A phenylalanine surrounded by acidic side chains marks the binding site on the target, a DUF2913 family protein from Moritella. The starting design is a 67-residue minibinder that meets this site with its first and third helices.

Target sequence: MSEQEKSYNVNMLKLVREGLTALSDAQAQKRSLQNPVSETHFLGNWIISALKEKRFDIILAGDLNIWLQESRTLGPKADFKQRFEKIELVYTQICELEYKNLTQFILEDILTELDNEGWLVETESNVTDKFKLSSSGENSLVICAEVYDRAFSDTDGVLESPLSVFIRHGDQAFIDKMFSHGYLVFGSTNRSIVKRHNRYILRPFNHAKKLAILPTLAD

Starting binder: MKKSEELIEIVRLQVEAYFDPSNPSTAEEAKRRLEEALSGYSPEDRERALKIFEGVVRRQIRKRARR

Predicted structure:
């Protein structure tokens, strides 16, 4: 377990908990803050203050800067209270699953579940510029065979390097299923080399330097 | 131990046994051992385990062939 892996997830959970506590304390003193517009404004200012005062580990600075920009461009639509609450729920569970890592066996089980649900699952072909996937519009998942084979340890089958997964049509369903098994899914800014598919990344030990794509949480 | 975790552990042990060079076996022998290890499981669980086993074995054979 790396210091960096432990540092990001724990620090993000700490940050959102402190922000929500600060909001709750302020709301206890001023009822006019008990609405979405005021809550978002409060947390937006709280984020600015946290950045200026360097209140949190520098590993979080990228996320704070993104939220700062969103506070300016989205205004009340940034909805920071709801975001912080969702992050708290997700990262409480992830931090409790310490040392859990994806294995080749667990991934095969998840892929079998998707296949049984009618997904087109393609993990037997290398992804090249000539790669083509024939589809009738169903949800589809692609993992390059060569990348899949190299990502897992020969010794214990544990994920050792980031694994790209290419998804079409069922993006949120995939994110939700991975989370139900205890695994975070990360987005990619790189262009997807698989046409009409978005690229997602699974990481060893849920290790991250940025916020994962959050699952849909039932209330 | 949850039943799903138990199932996956049985599959893992059988894959490990299949690739053990001190006890070589055919793919058919390995499948029979897996079926025996799963005799107490439902038909659905046995089919699920076989799919996991076959997928992992295929990929490990493919990986070894590249070396």

All structures and outcomes here are computed predictions, untested by experiment. Each mutant is compared with its parent, the best design up to that point, and a substitution is carried forward only if it improves on that parent.

## E36A

Glu36 lies in the binder's second helix and makes no lasting contact with the target. What happens when it becomes alanine?

Predicted affinity stays about the same. Ala36 does not engage the target either, so the lost charge probably matters little at this distance from the interface.

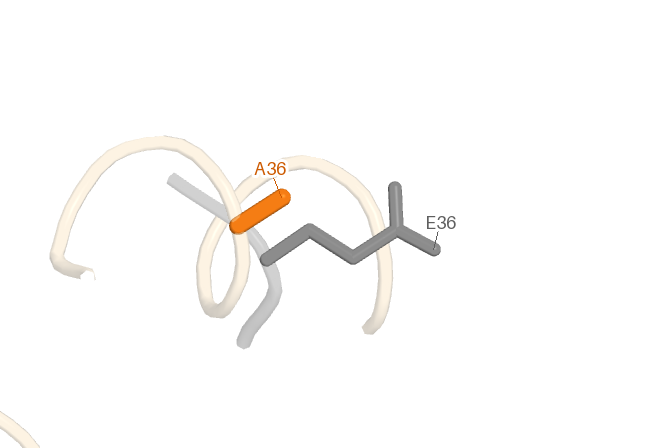
E36A, with the old side chain in gray and the new in orange; target residues, blue in other close-ups, are too distant to appear. The close-ups each come from a single predicted structure, whose polar contacts are dashed; some don't hold up in repeat predictions, and the text doesn't count them.

## V56I

Val56, in the binder's third helix, rests against the target's Gln104 and Phe105. How does the slightly larger isoleucine fare?

The substitution is predicted to diminish binding. Ile56 keeps both neighbors and reaches the target's Glu108, but the binder's Ile52 loses contact with Phe105. The added bulk may disturb the packing around the aromatic ring.

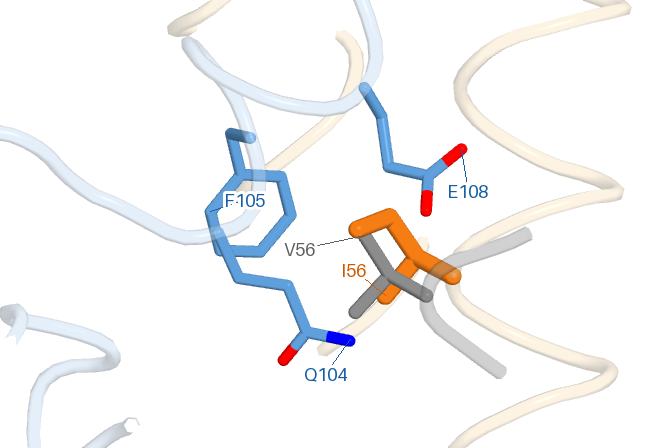
V56I beside the target's Gln104, Phe105 and Glu108.

## P24G

Pro24 sits in a binder loop, with no regular partner on the target. Does exchanging rigid proline for flexible glycine matter?

Binding is predicted to be essentially unchanged. Gly24 also stays clear of the target, suggesting that the interface depends little on stiffness here.

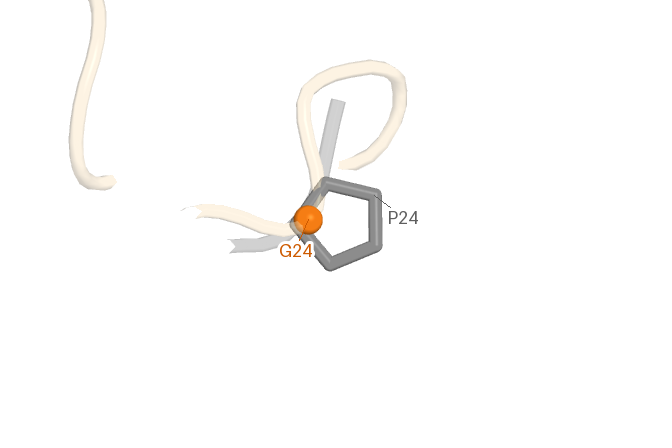
P24G, with no target residue near enough to be shown.

## G55P

Gly55, in the binder's third helix, only grazes the target's Glu108. What does a proline do here?

Predicted affinity rises, and this mutant becomes the parent. Pro55 packs against Glu108. Elsewhere, the binder's Arg59 gains a salt bridge to the target's Asp149, while its Arg66 loses contact with the target's Glu146. Proline usually strains a helix, but its ring may fill space that glycine leaves empty, or bend the helix in a way that suits this surface.

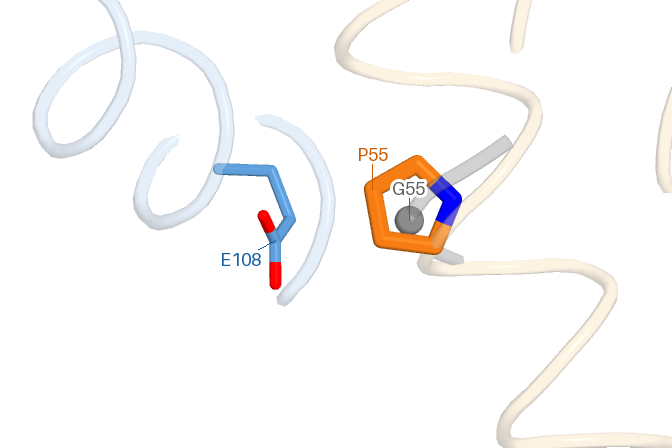
G55P next to the target's Glu108.

## R66E

Near the end of the binder's third helix, Arg66 forms a salt bridge with the target's Asp149. What follows if glutamate reverses its charge?

Little change in affinity is expected. The salt bridge disappears, and Glu66 finds no stable partner. That pairing seems dispensable, perhaps because other basic residues of the binder also engage Asp149.

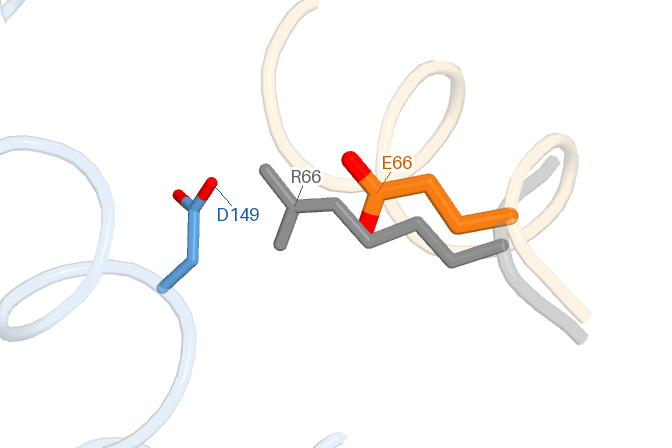
R66E and the target's Asp149.

## K63H

Lys63, in the binder's third helix, hydrogen-bonds to the target's backbone at Asp149 and Phe152, lies against Asp149 and forms a salt bridge with Asp154. How does histidine compare?

Predicted affinity falls. His63 keeps the backbone bond to Asp149 and touches Asp154, but loses the Phe152 bond and the salt bridge. A new hydrogen bond from the binder's Arg64 to the Asp154 backbone apparently does not compensate. Shorter and mostly uncharged, histidine is probably a poor stand-in for lysine's charged tip.

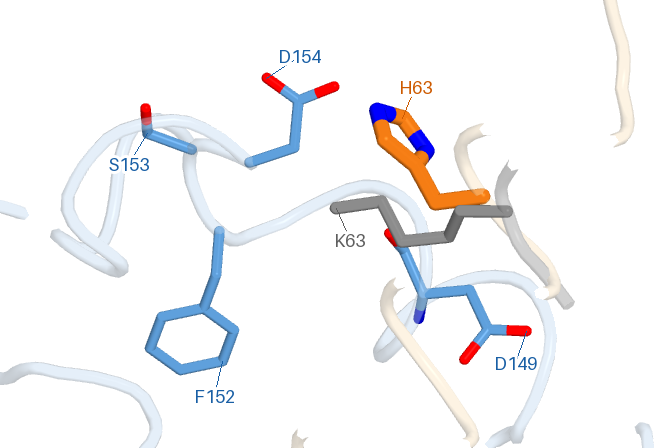
K63H among the target's Asp149, Phe152, Ser153 and Asp154.

## K51E

Lys51, earlier in the binder's third helix, leans on the target's Thr112. What is the effect of glutamate in its place?

This substitution is expected to reduce affinity. Glu51 still touches Thr112, so the contacts alone do not explain the result. One possibility is repulsion from nearby acidic target residues such as Asp115.

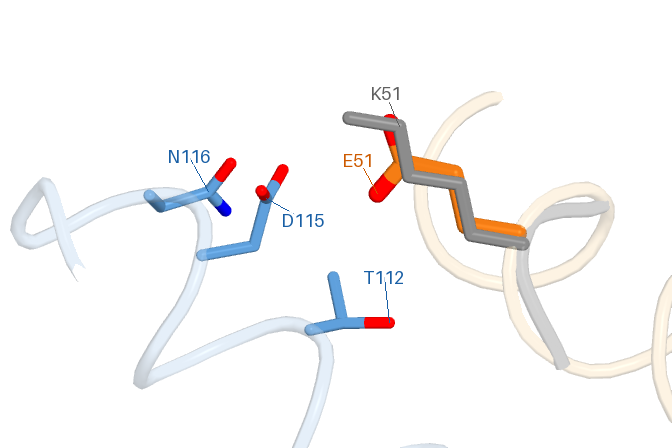
K51E with the target's Thr112, Asp115 and Asn116.

## V56I beside Pro55

The binder's Val56 still contacts the target's Gln104 and Phe105, but now follows a proline. What does isoleucine do in this setting?

Predicted affinity holds about level, so valine stays. Ile56 again adds contact with the target's Glu108, this time without parting the binder's Ile52 from Phe105. The proline may change how the extra bulk is accommodated, though isoleucine helps neither parent.

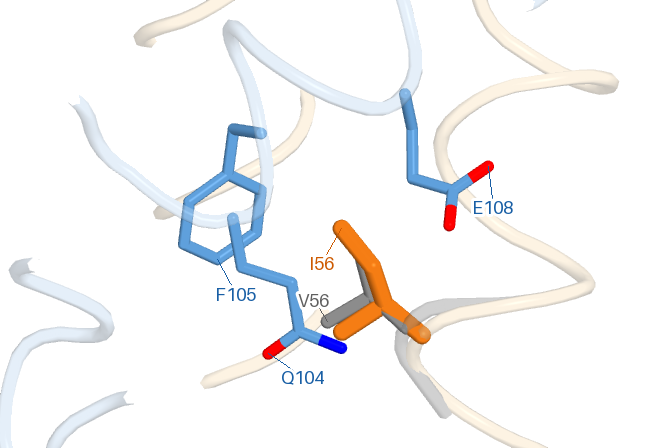
V56I with Gln104, Phe105 and Glu108 of the target.

## I52V

Ile52, in the binder's third helix, nestles against the target's Phe105, Glu108 and Asp109. What comes of trimming it to valine?

The mutant is predicted to bind about as well as the parent. Val52 retains all these neighbors, although the binder's Ile8 loses touch with the target's Ile106. A smaller branched hydrophobic side chain appears sufficient.

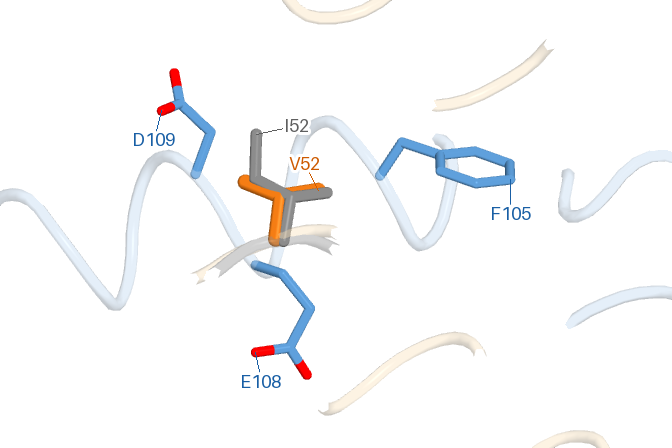
I52V facing the target's Phe105, Glu108 and Asp109.

## I52S

What if the binder's Ile52, packed against the target's Phe105, Glu108 and Asp109, becomes a small, polar serine?

Predicted affinity decreases. Ser52 touches only Glu108. The binder's Lys51 gains a salt bridge to the target's Asp115 and a hydrogen bond to Asn116, and its Val56 reaches Glu108. Since valine is tolerated at position 52, the likely cost is the lost nonpolar packing, especially against Phe105.

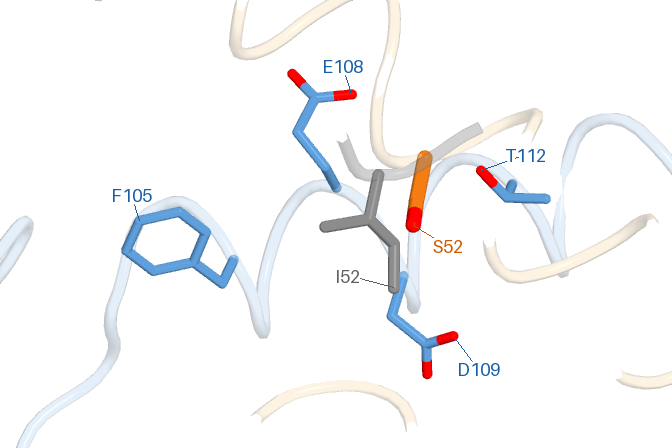
I52S near the target's Phe105, Glu108, Asp109 and Thr112.

## R12L

From the binder's first helix, Arg12 lies against the target's Phe105. How does hydrophobic leucine fare beside this ring?

It is predicted to diminish binding sharply. Leu12 still contacts Phe105, leaving no obvious explanation in the contacts. Arginine may offer a cation–π interaction with the ring, or a broader attraction to the acidic surface, neither of which leucine can supply.

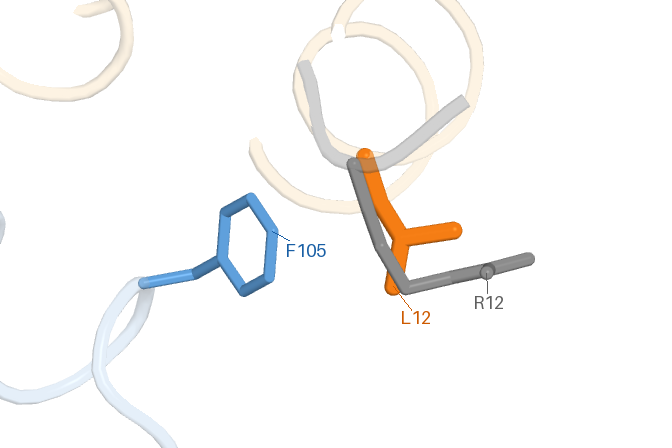
R12L alongside the target's Phe105.

## K51H

The binder's Lys51 rests on the target's Thr112. What happens with histidine there?

No appreciable change in binding is predicted, and His51 keeps the Thr112 contact. Taken with K51E, this suggests that the position can do without a positive charge but is less tolerant of a negative one.

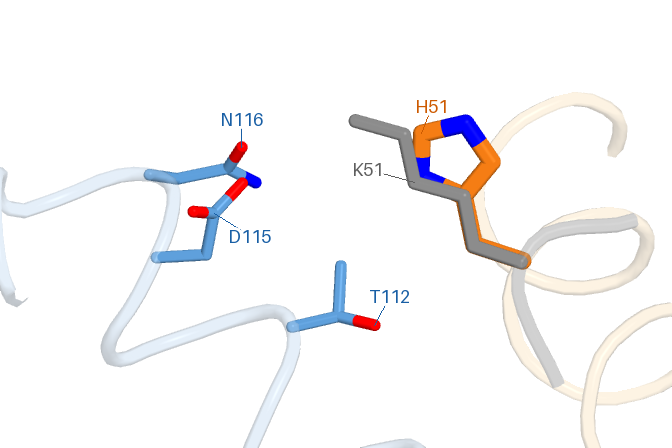
K51H with the target's Thr112, Asp115 and Asn116.

## R59K

Arg59, in the binder's third helix, hydrogen-bonds to the side chain and backbone of the target's Thr123, forms salt bridges with Glu124 and Asp149, and touches Tyr148. What does lysine, with the same charge, do here?

The substitution is predicted to boost binding, making G55P+R59K the parent. Lys59 keeps the Tyr148 contact and the bond to the Thr123 side chain, but trades arginine's salt bridges for packing and a salt bridge with the target's Glu108. The binder's Val56 also reaches Glu108, its Gln60 hydrogen-bonds to the target's Gln104, and its Arg62 touches the target's Ala145. Lysine's slimmer tip may let this stretch of helix settle more closely.

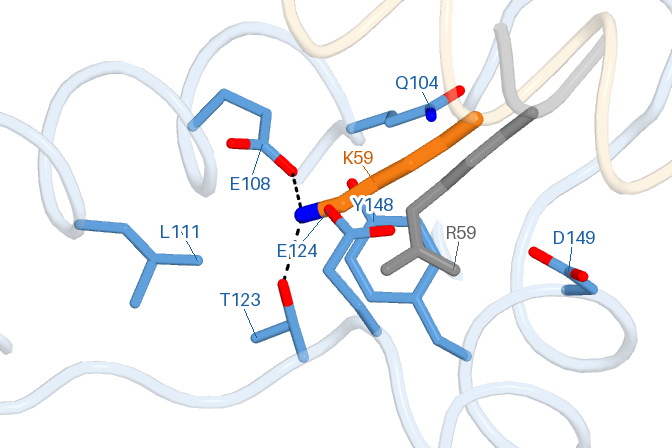
R59K amid target residues including Glu108, Thr123, Glu124, Tyr148 and Asp149.

## K63N

In the new parent, the binder's Lys63 still bonds to the target's backbone at Asp149 and Phe152 and pairs with Asp154. How does asparagine perform?

Predicted affinity falls steeply. Asn63 keeps the Asp149 contacts, but loses the Phe152 bond and offers Asp154 a hydrogen bond in place of a salt bridge. The binder's Lys59 also loses its salt bridge to the target's Glu108, among other shifts along the helix. As with histidine, the result points to a need for length and positive charge.

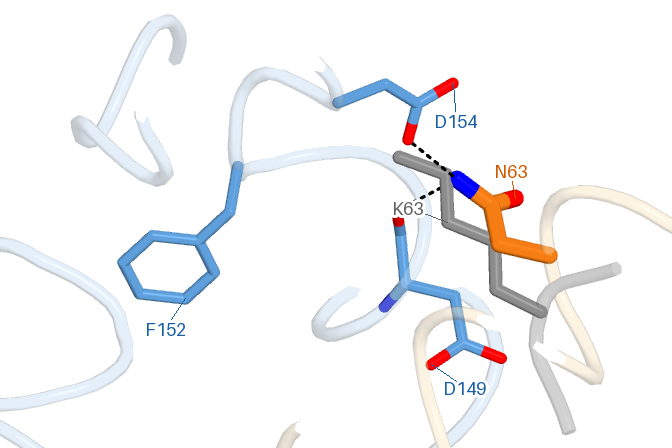
K63N beside the target's Asp149, Phe152 and Asp154.

## K59N

The binder's Lys59 pairs with the target's Glu108, hydrogen-bonds to Thr123 and lies against Tyr148. What results from asparagine at this position?

It is expected to reduce affinity greatly. Asn59 gives up those partners, instead touching and hydrogen-bonding to the target's Gln104 and Asp149. The contacts that the binder's Val56, Gln60 and Arg62 gained with R59K also vanish. A short, neutral amide probably cannot reach as far or complement the surrounding acids.

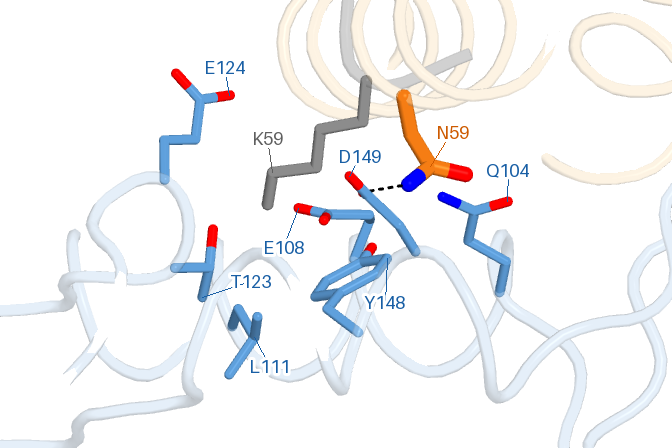
K59N amid target residues including Gln104, Glu108, Thr123, Tyr148 and Asp149.

## What the target favors

The best design overall is G55P+R59K, whose predicted affinity is far higher than that of the starting binder.

Final binder: MKKSEELIEIVRLQVEAYFDPSNPSTAEEAKRRLEEALSGYSPEDRERALKIFEPVVRKQIRKRARR

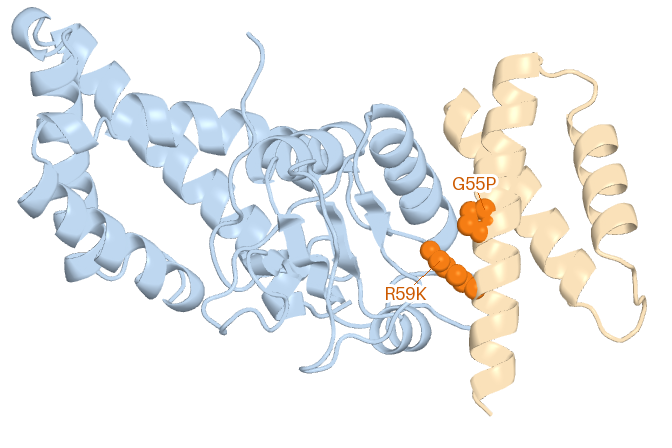
The final complex, with the target in pale blue, the binder in pale orange and the G55P+R59K side chains as orange spheres.

The predictions favor a binder that surrounds the target's Phe105, here with Val11, Arg12, Val15, Ile52 and Val56. Binder position 12 strongly prefers arginine to leucine. Position 52 needs a nonpolar side chain such as isoleucine or valine, valine is large enough at 56, and proline is preferred to glycine at 55, against the target's Glu108.

They also favor long, positively charged side chains on the third helix. The binder's Lys59 fits among the target's Glu108, Thr123 and Tyr148 better than arginine does, and its Lys63 links the target's Asp154 with the backbone of Asp149 and Phe152. Binder arginines 48, 58, 62 and 67 add salt bridges whose importance is untested, while positions 24, 36 and 66 tolerate the substitutions tried.

For predicted affinity, the choices to avoid in the binder are asparagine at 59, asparagine or histidine at 63, leucine at 12, serine at 52 and a negative charge at 51.